# Reading the interface of a minibinder against a Novosphingobium DUF4402 protein

Target, a DUF4402 domain-containing protein from an unclassified Novosphingobium (possibly one domain of it): MMALAVCACFHSTQGIAKERATAQARAEAIVVAPLSFFKVDDLDFARFIAGTTSGTIVMSPSGARAATGGVRLAGSAGTPARFAGFGRYNQVVSIAISNTSVRLTRVGGTETMRLDTFVIGSTPEAQLTTSPLAFRIASQSGMFNFPVGATLRVSARQAPGAYRGSFSVTLQYQ

Starting minibinder, 66 residues: MSSREILRKFSKETLERIAELLEWYEEIRGRPIDKFTMIKFELDGKRYDLNKEFSVEDLLKVLEEK

The two are predicted to dock like this:
């Protein structure tokens, strides 16, 4: 009787039932002088799980995330992109986005997600396009800020991992 | 050049205004700001296209030196 030497290697099940993805877009700006301008936060969709059907994550300029379709949100909240700068009270600043659609690429891979529908947290909120949007600096100190949200499009069975890319805005004092 | 060396080139008044801006935005977003990226800055008629990340800690330490 020979039995025990062939004991199979146990593999504990790994917790792979929920593979997570993250997505972050570096916020860049092209500033047509004169302007003192800063970035505080990149656009970060944080963690989520792709499902068997496609979906989206909408990051509002306020920082709220909303998922549609097969996407499930996980973990902590992300952040919209956040910019700030100096100007003069009542000065008009215009902003446009360089590309209305960009791709985030999986680190170490070739898989992508589309990022589009950029929304600036003005009052009221407005979608950024390649056509400049004008706003007036409302603070007597000349300080201004704005968040930028966007929509991430997640494919069915999107490969897990970290997705990276960038988007760029153009600012001009008028 | 190091982050602090770059910050030391600015006047105390300029750095104080940057700190004021960050404090104001910290209040608006409801969380501490640890880092910021200076994208473009005009100082004394000169333009700086830095696109460089700075820590708020370094900003505050340079302010203490002045």
């Amino acid at each position: 009787m020979m039995a025990l030497a062939v004991c199979a290697c146990f593999h504990s099940t790994q917790g792979i039932a929920k593979e997570r993805a993250t997505a972050q877009a570096r916020a860049e700006a092209i500033v047509v002088a004169p302007l003192s301008f800063f970035k505080v936060d990149d656009l970060d969709f944080a963690r989520f799980i792709a499902g068997t059907t496609s979906g989206t994550i909408v990051m509002s300029p306020s920082g709220a995330r909303a998922a549609t379709g097969g996407v499930r949100l996980a973990g902590s909240a992300g952040t919209p992109a956040r910019f700030a700068g100096f100007g003069r009270y009542n000065q008009v600043v215009s902003i446009a986005i360089s590309n209305t659609s960009v791709r985030l690429t999986r680190v170490g891979g070739t898989e992508t997600m589309r990022l589009d529908t950029f929304v600036i947290g003005s009052t009221p909120e407005a979608q950024l396009t390649t056509s400049p949007l004008a706003f007036r600096i409302a603070s007597q100190s000349g300080m201004f800020n704005f968040p930028v949200g966007a929509t991430l499009r997640v494919s069915a069975r999107q490969a897990p991992g970290a997705y990276r890319g960038s988007f760029s805005v153009t600012l001009q004092y008028q | 050049m190091s982050s602090r060396e770059i910050l030391r080139k600015f006047s105390k008044e300029t750095l104080e205004r940057i700190a004021e801006l960050l404090e104001w935005y910290e209040e608006i977003r409801g969380r501490p700001i640890d880092k910021f990226t200076m994208i473009k800055f005009e100082l004394d008629g000169k333009r700086y296209d830095l696109n460089k990340e700075f820590s708020v800690e370094d900003l505050l330490k340079v302010l203490e030196e002045k």

The site is built mostly from target strands. Binder strand 1 pairs with the backbone of target F37 and K39, while binder helix 2 lies across target F38, A84, F86 and M143 and reaches target D41 and R82. All structures and binding effects here are computed, so however plausible they look, none is a measurement.

Each candidate is made from, and compared with, the baseline: the best design so far, initially the starting sequence. Substitutions are always in the binder.

## 1. I33->Q, F36->L, E42->K

This candidate's affinity is estimated to be far lower than the baseline's. Binder loop residue I33 rests on target V40, while F36 and E42 in strand 1 meet target F38 and P34, respectively. The variant has no reliable pose. Thinner hydrophobic cover over target V40 and F38 is a plausible cause, but the three changes can't be separated.

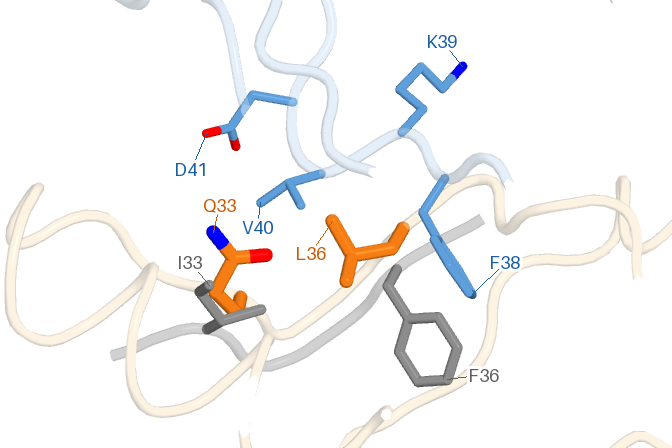
F36->L and I33->Q overlaid on the earlier pose near target F38, K39, V40 and D41, with old side chains gray, new ones orange and target residues blue. Throughout, dashed lines are the polar contacts of just the one model drawn; the discussion ignores those that don't recur across predictions.

## 2. I33->V, K40->M, R47->M

With these substitutions, predicted affinity falls sharply. Valine shortens the side chain facing target V40. The methionines remove charges from binder K40, which contacts target V31, and from R47 in strand 2, which grazes target A33 and P34. The variant can't be placed confidently, and the old contacts don't single out a cause.

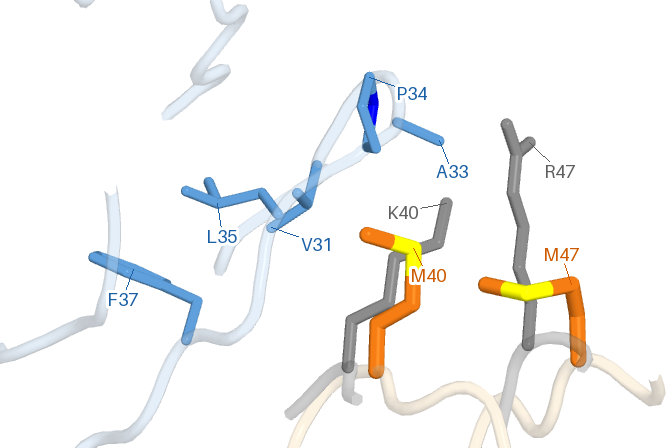
K40->M and R47->M overlaid on the earlier pose, near target V31, A33, P34 and F37.

## 3. L21->A, K40->E

In silico, affinity declines steeply relative to the baseline. Binder L21 sits in the middle of the helix 2 face, touching target F38, A84, G85, F86 and M143. Alanine probably leaves that patch underfilled, while glutamate reverses the charge beside target V31. Without a dependable pose, either could be responsible.

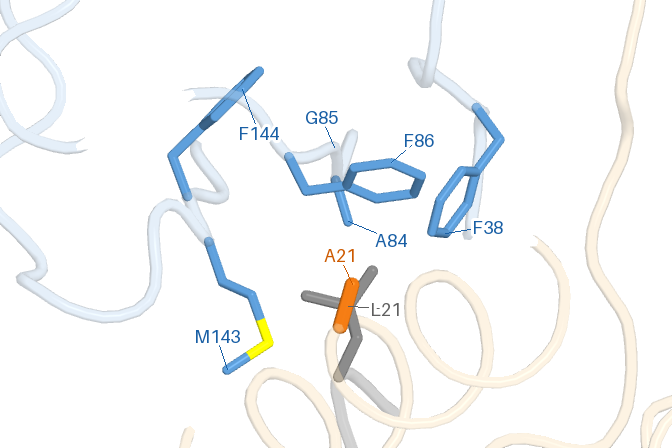
L21->A among target F38, A84, G85, F86 and M143.

## 4. D49->Q

D49->Q versus the baseline: predicted binding is worse. Neither side chain makes a steady target contact from this strand 2 position. Binder K40 gains a hydrogen bond to the backbone of target L171, outside the starting site, which suggests a shifted pose. Local contacts don't explain the loss.

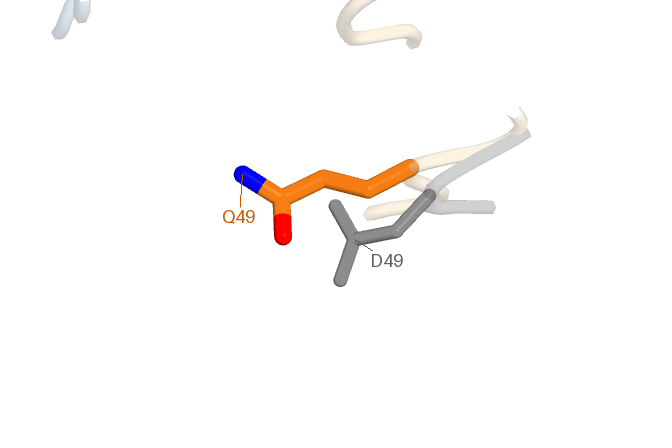
D49->Q with the old binder overlaid on the new pose, and no target residue near enough to draw.

## 5. L22->V, I28->V

When it comes to these two valines, modelled binding gets worse. Binder L22 and I28 only brush target V40 and N145, respectively, and the variant's placement is uncertain. Both lie in helix 2, so valine's smaller size and modest helix propensity may weaken the binder's own structure.

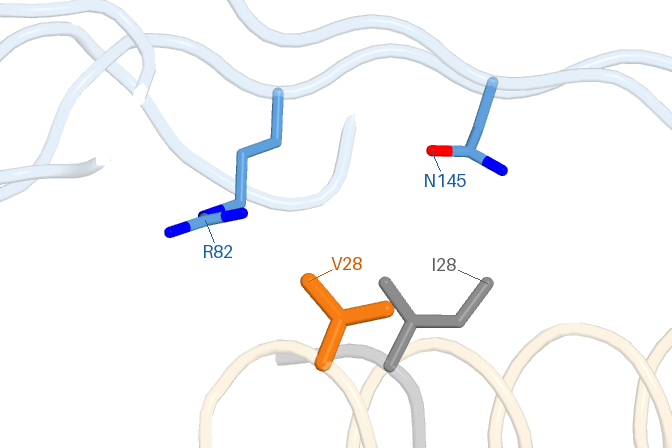
I28->V near target R82 and N145.

## 6. K40->G, L50->G

Once both glycines are in, the binder is expected to bind more loosely. Binder K40 loses the side chain that lies against target V31, and no convincing pose emerges. Binder loop residue L50 has no steady target contact, so any cost there is probably indirect, through lost internal packing or added flexibility.

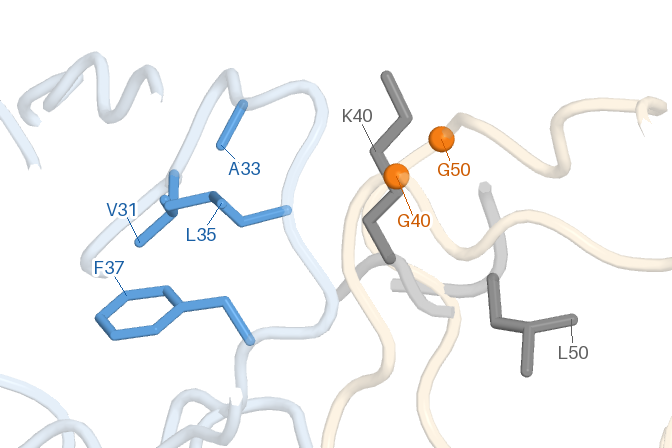
K40->G and L50->G with target V31, A33, L35 and F37.

## 7. I18->T, L21->R, I39->W

Affinity for this trio is estimated to be far below the baseline's. Binder I18 and L21 cover target F38 and F86, and binder I39 fits among target A29, F37, F38, K39 and F83. The new contacts can't be trusted, but polarity and charge probably suit the aromatic patch poorly, and tryptophan may crowd the strand pairing.

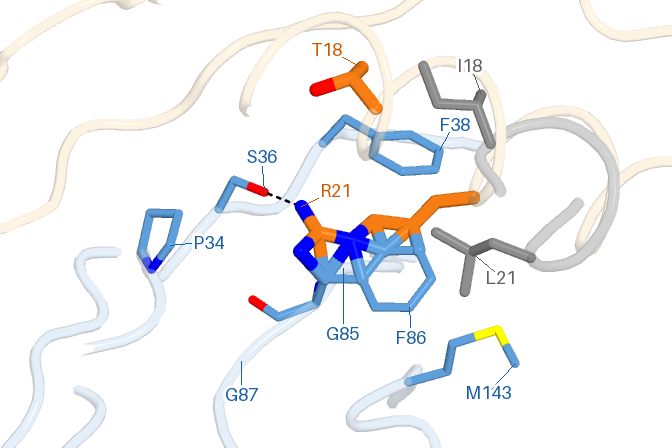
L21->R and I18->T near target F38, G85, F86 and M143.

## 8. R17->M, I33->F, T37->D

With these changes, computed affinity drops a long way. Binder R17 lies on target F86 and hydrogen-bonds to the backbone of target S141, a bond methionine's side chain can't donate. Phenylalanine adds bulk at target V40, and aspartate is a poorer strand former than threonine opposite target K39. With the pose unresolved, all remain possible causes.

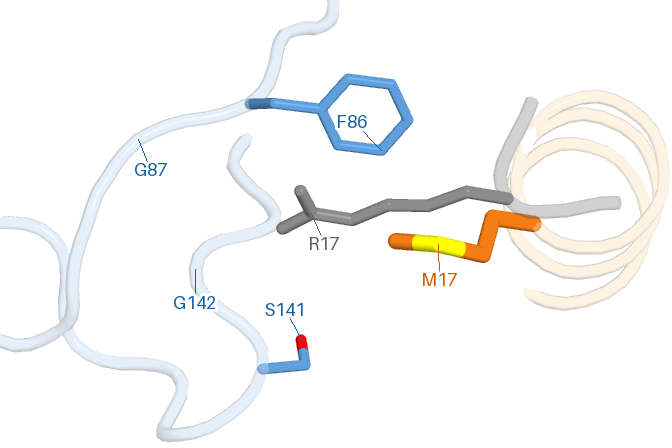
R17->M overlaid on the earlier pose, beside target F86, G87, S141 and G142.

## 9. K40->G

In silico, K40->G improves affinity and becomes the baseline. Glycine gives up lysine's packing and hydrogen bond with target V31 but keeps the backbone pairing with target F37. Binder R47 now reaches target V31, so removing the lysine may make room for strand 2. This also suggests that L50->G, alone or in combination, is the liability in candidate 6.

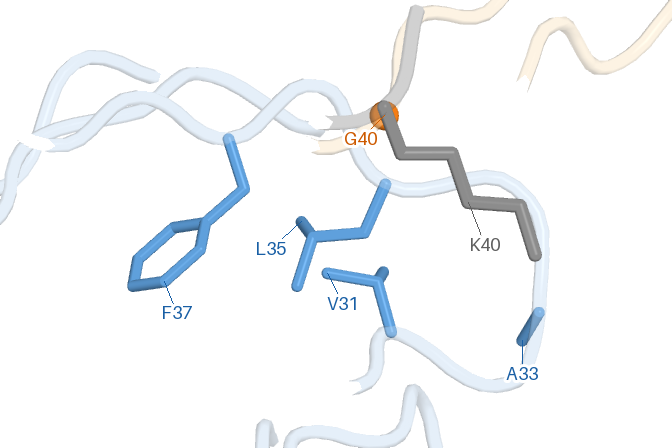
K40->G beside target V31, A33, L35 and F37.

## 10. W24->F, I39->N

This pair versus the new baseline: predicted binding is far worse. Binder W24 covers target M143 and F144, and phenylalanine offers less surface. Asparagine puts a polar amide where binder I39 meets the largely nonpolar cluster around target A29, F37 and F83. Both could weaken packing, though there is no credible pose to check.

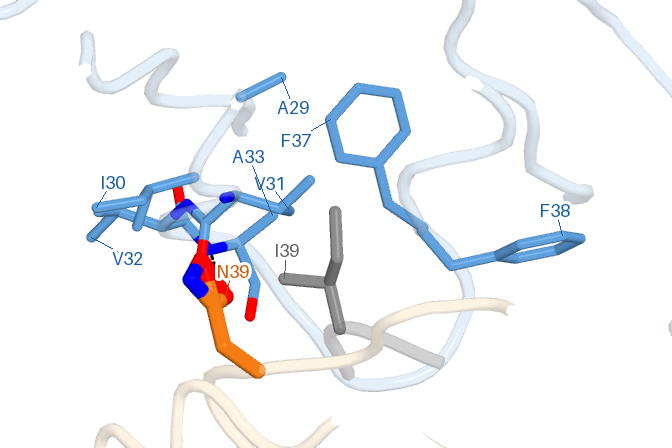
I39->N near target A29, V31, F37 and F38.

## 11. Y25->M, D49->Q

As for Y25->M with D49->Q, modelled binding gets much better, and both carry forward. Binder M25 keeps tyrosine's contacts with target V40, R82 and N145 and adds target A84, perhaps because a flexible chain settles in more easily than a ring. Binder Q49 now lies against target V31 and hydrogen-bonds to its backbone, while binder R47 leaves that residue. Binder R29 also gains packing against target D41.

D49->Q alone is unfavorable in candidate 4, where K40 is still present. Glutamine may need the space that G40 opens, but its share of this gain isn't isolated.

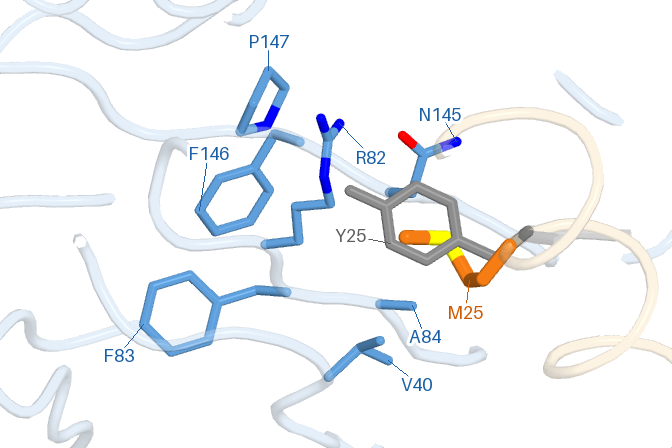
Y25->M among target V40, R82, A84 and N145.

## 12. L21->F, I28->Y, I39->E

Once these three are made, the binder is predicted to hold the target far more loosely. Phenylalanine may be too bulky for binder L21's seat around target G85, and tyrosine enlarges a residue that only skims target R82 and N145. Glutamate brings charge toward target F37 and F83. No clear binding mode is available to test these explanations.

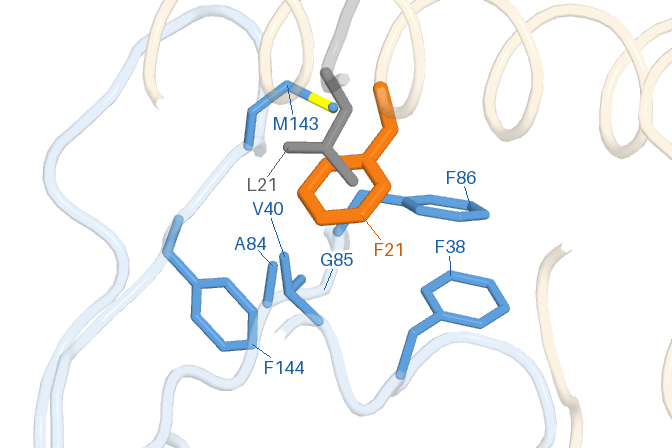
L21->F among target F38, A84, G85, F86 and M143.

## 13. E20->F

The E20->F variant's affinity is estimated to be lower than the baseline's. Either side chain touches target M143 from helix 2, so the ring gains no new partner. Meanwhile binder M25 loses target V40, and binder R29 loses target R82. The extra bulk may nudge the helix out of position.

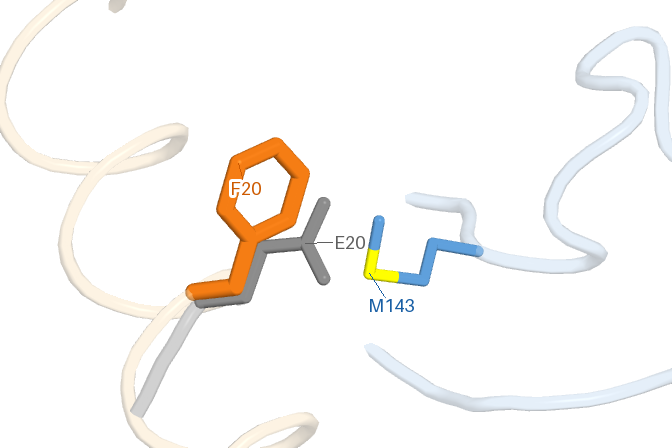
E20->F beside target M143.

## 14. R17->Q, F41->W, R47->M

With this set, predicted affinity falls heavily. Binder Q17 still touches target F86 but loses the hydrogen bond to target S141. Binder M47 meets target P34 and L35 but loses arginine's bond to the target V32 backbone. Binder W41 gains packing across target S36, F38 and F86, yet binder I39 trades target A29 and F83 for V31. The added surface apparently doesn't repay the lost bonds and altered strand packing.

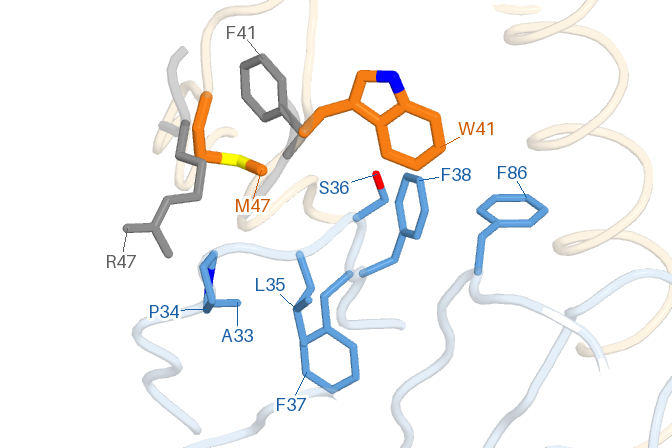
F41->W and R47->M near target P34, L35, S36, F38 and F86.

## 15. M38->I, E42->P, R47->Y

In silico, affinity improves, and all three substitutions join the baseline. Binder I38 keeps the contact with target F38 using a strand-friendly branched side chain. Binder P42 rests on target S36, whereas glutamate only grazes target P34. Binder Y47 spreads over target V31, P34 and L35, and its hydrogen bond goes to the backbone of target L35 instead of V32. A ring with a polar tip seems suited to this nonpolar stretch with accessible backbone, though the credit belongs to the set.

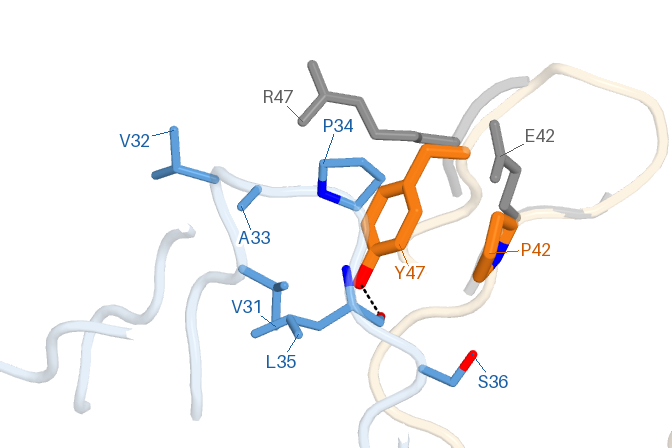
R47->Y and E42->P along target V31, P34, L35 and S36.

## 16. R31->E, F41->L

These two versus the baseline: computed binding is worse. Binder loop residue R31 forms a salt bridge with target D41, whereas glutamate, sharing that residue's charge, makes no lasting contact. Binder L41 keeps target S36 and F86 but no longer reaches target F38. Nearby, binder I39 loses target A29, and binder Y47 shifts from target V31 to A33. Either substitution could account for the decline.

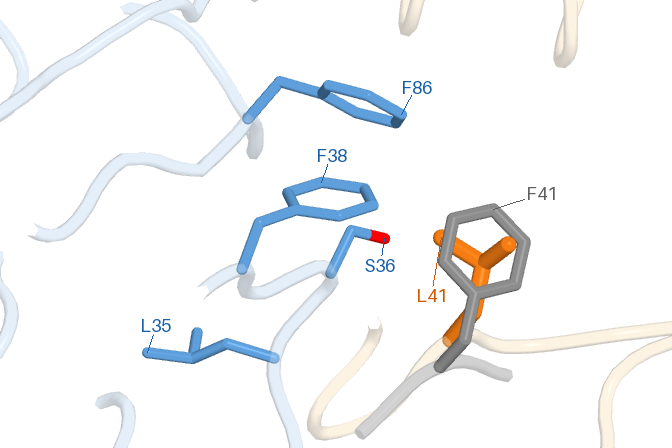
F41->L near target L35, S36, F38 and F86.

## 17. R29->K

When it comes to R29->K, predicted binding gets worse. Lysine preserves the salt bridge from helix 2 to target D41 and the contact with target R82, but drops target V40. Binder R31 also loses its bridge to target D41, and binder F36 loses target F38. Charge alone seems insufficient, and arginine's reach and broad guanidinium group may help organize this corner.

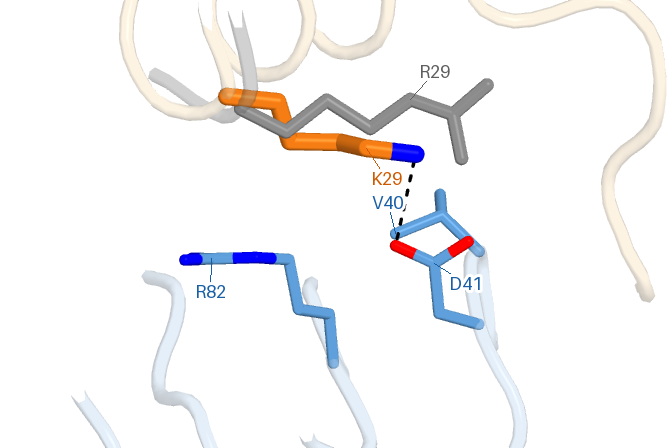
R29->K beside target V40, D41 and R82.

## 18. R29->T, I39->Y

Once this pair is introduced, expected binding is much looser. Binder T29 retains only target R82, losing target V40 and the D41 salt bridge. Binder Y39 keeps isoleucine's partners and adds target V31 and a hydrogen bond to the target A29 backbone, while binder Y47 loses target V31. The missing bridge may dominate, or the tyrosines may compete for space.

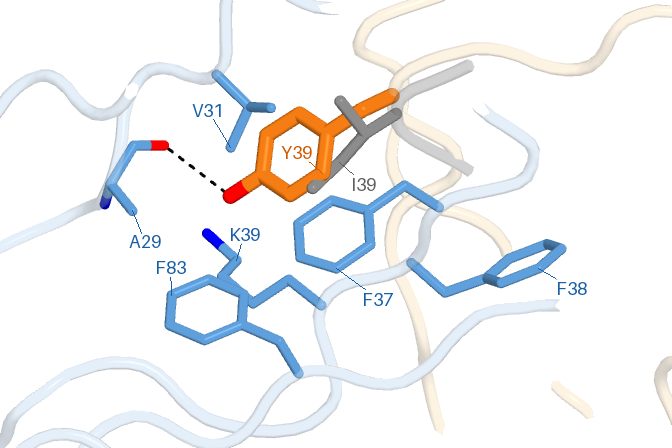
I39->Y among target A29, V31, F37, K39 and F83.

## 19. P42->K, Y47->S, Q49->D

This candidate's affinity is estimated to be below the baseline's. Binder K42 touches target P34 instead of S36, binder S47 merely skims target P34, and binder D49 has no steady partner. The hydrogen bonds to the target L35 and V31 backbone both disappear, suggesting that the shorter side chains can't span the gap from strand 2.

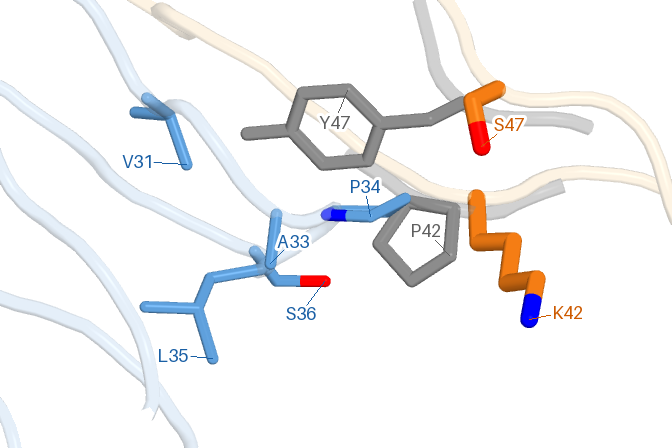
Y47->S and P42->K near target V31, P34, L35 and S36.

## The final design and what the target wants

Candidate 15 is the best overall and is predicted to bind far better than the start. It carries Y25->M, M38->I, K40->G, E42->P, R47->Y and D49->Q, and its interface is modelled with confidence.

Final sequence: MSSREILRKFSKETLERIAELLEWMEEIRGRPIDKFTIIGFPLDGKYYQLNKEFSVEDLLKVLEEK

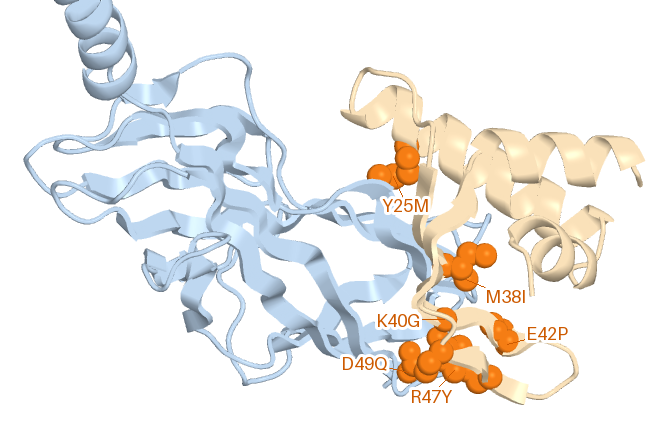
The final complex, with the target pale blue, the binder pale orange and side chains that differ from the start as orange spheres.

The predictions favor a binder strand paired with the backbone of target F37 and K39, beside a closely fitted hydrophobic face. Binder I18, L21 and F41 cover target F38 and F86, binder I39 reaches target A29 and F83, and binder W24 and M25 extend the face over target M143, N145 and V40. Every candidate that changes L21 or I39 fares far worse, though always alongside other substitutions.

Around that core, the predictions favor arginines at binder positions 29 and 31 facing target D41, and the best design keeps R17 bonded to the target S141 backbone. Along target V31 to S36, they favor glycine at binder position 40, together with proline at 42 and side chains long enough to hydrogen-bond to the target backbone from 47 and 49, here tyrosine and glutamine.

They argue against polar or charged residues in the hydrophobic core, shorter or acidic residues facing target D41, and glycine at binder position 50. Extra aromatic bulk also calls for caution: candidates carrying F20, Y39 or W41 keep or add local contacts and are still predicted to bind more weakly.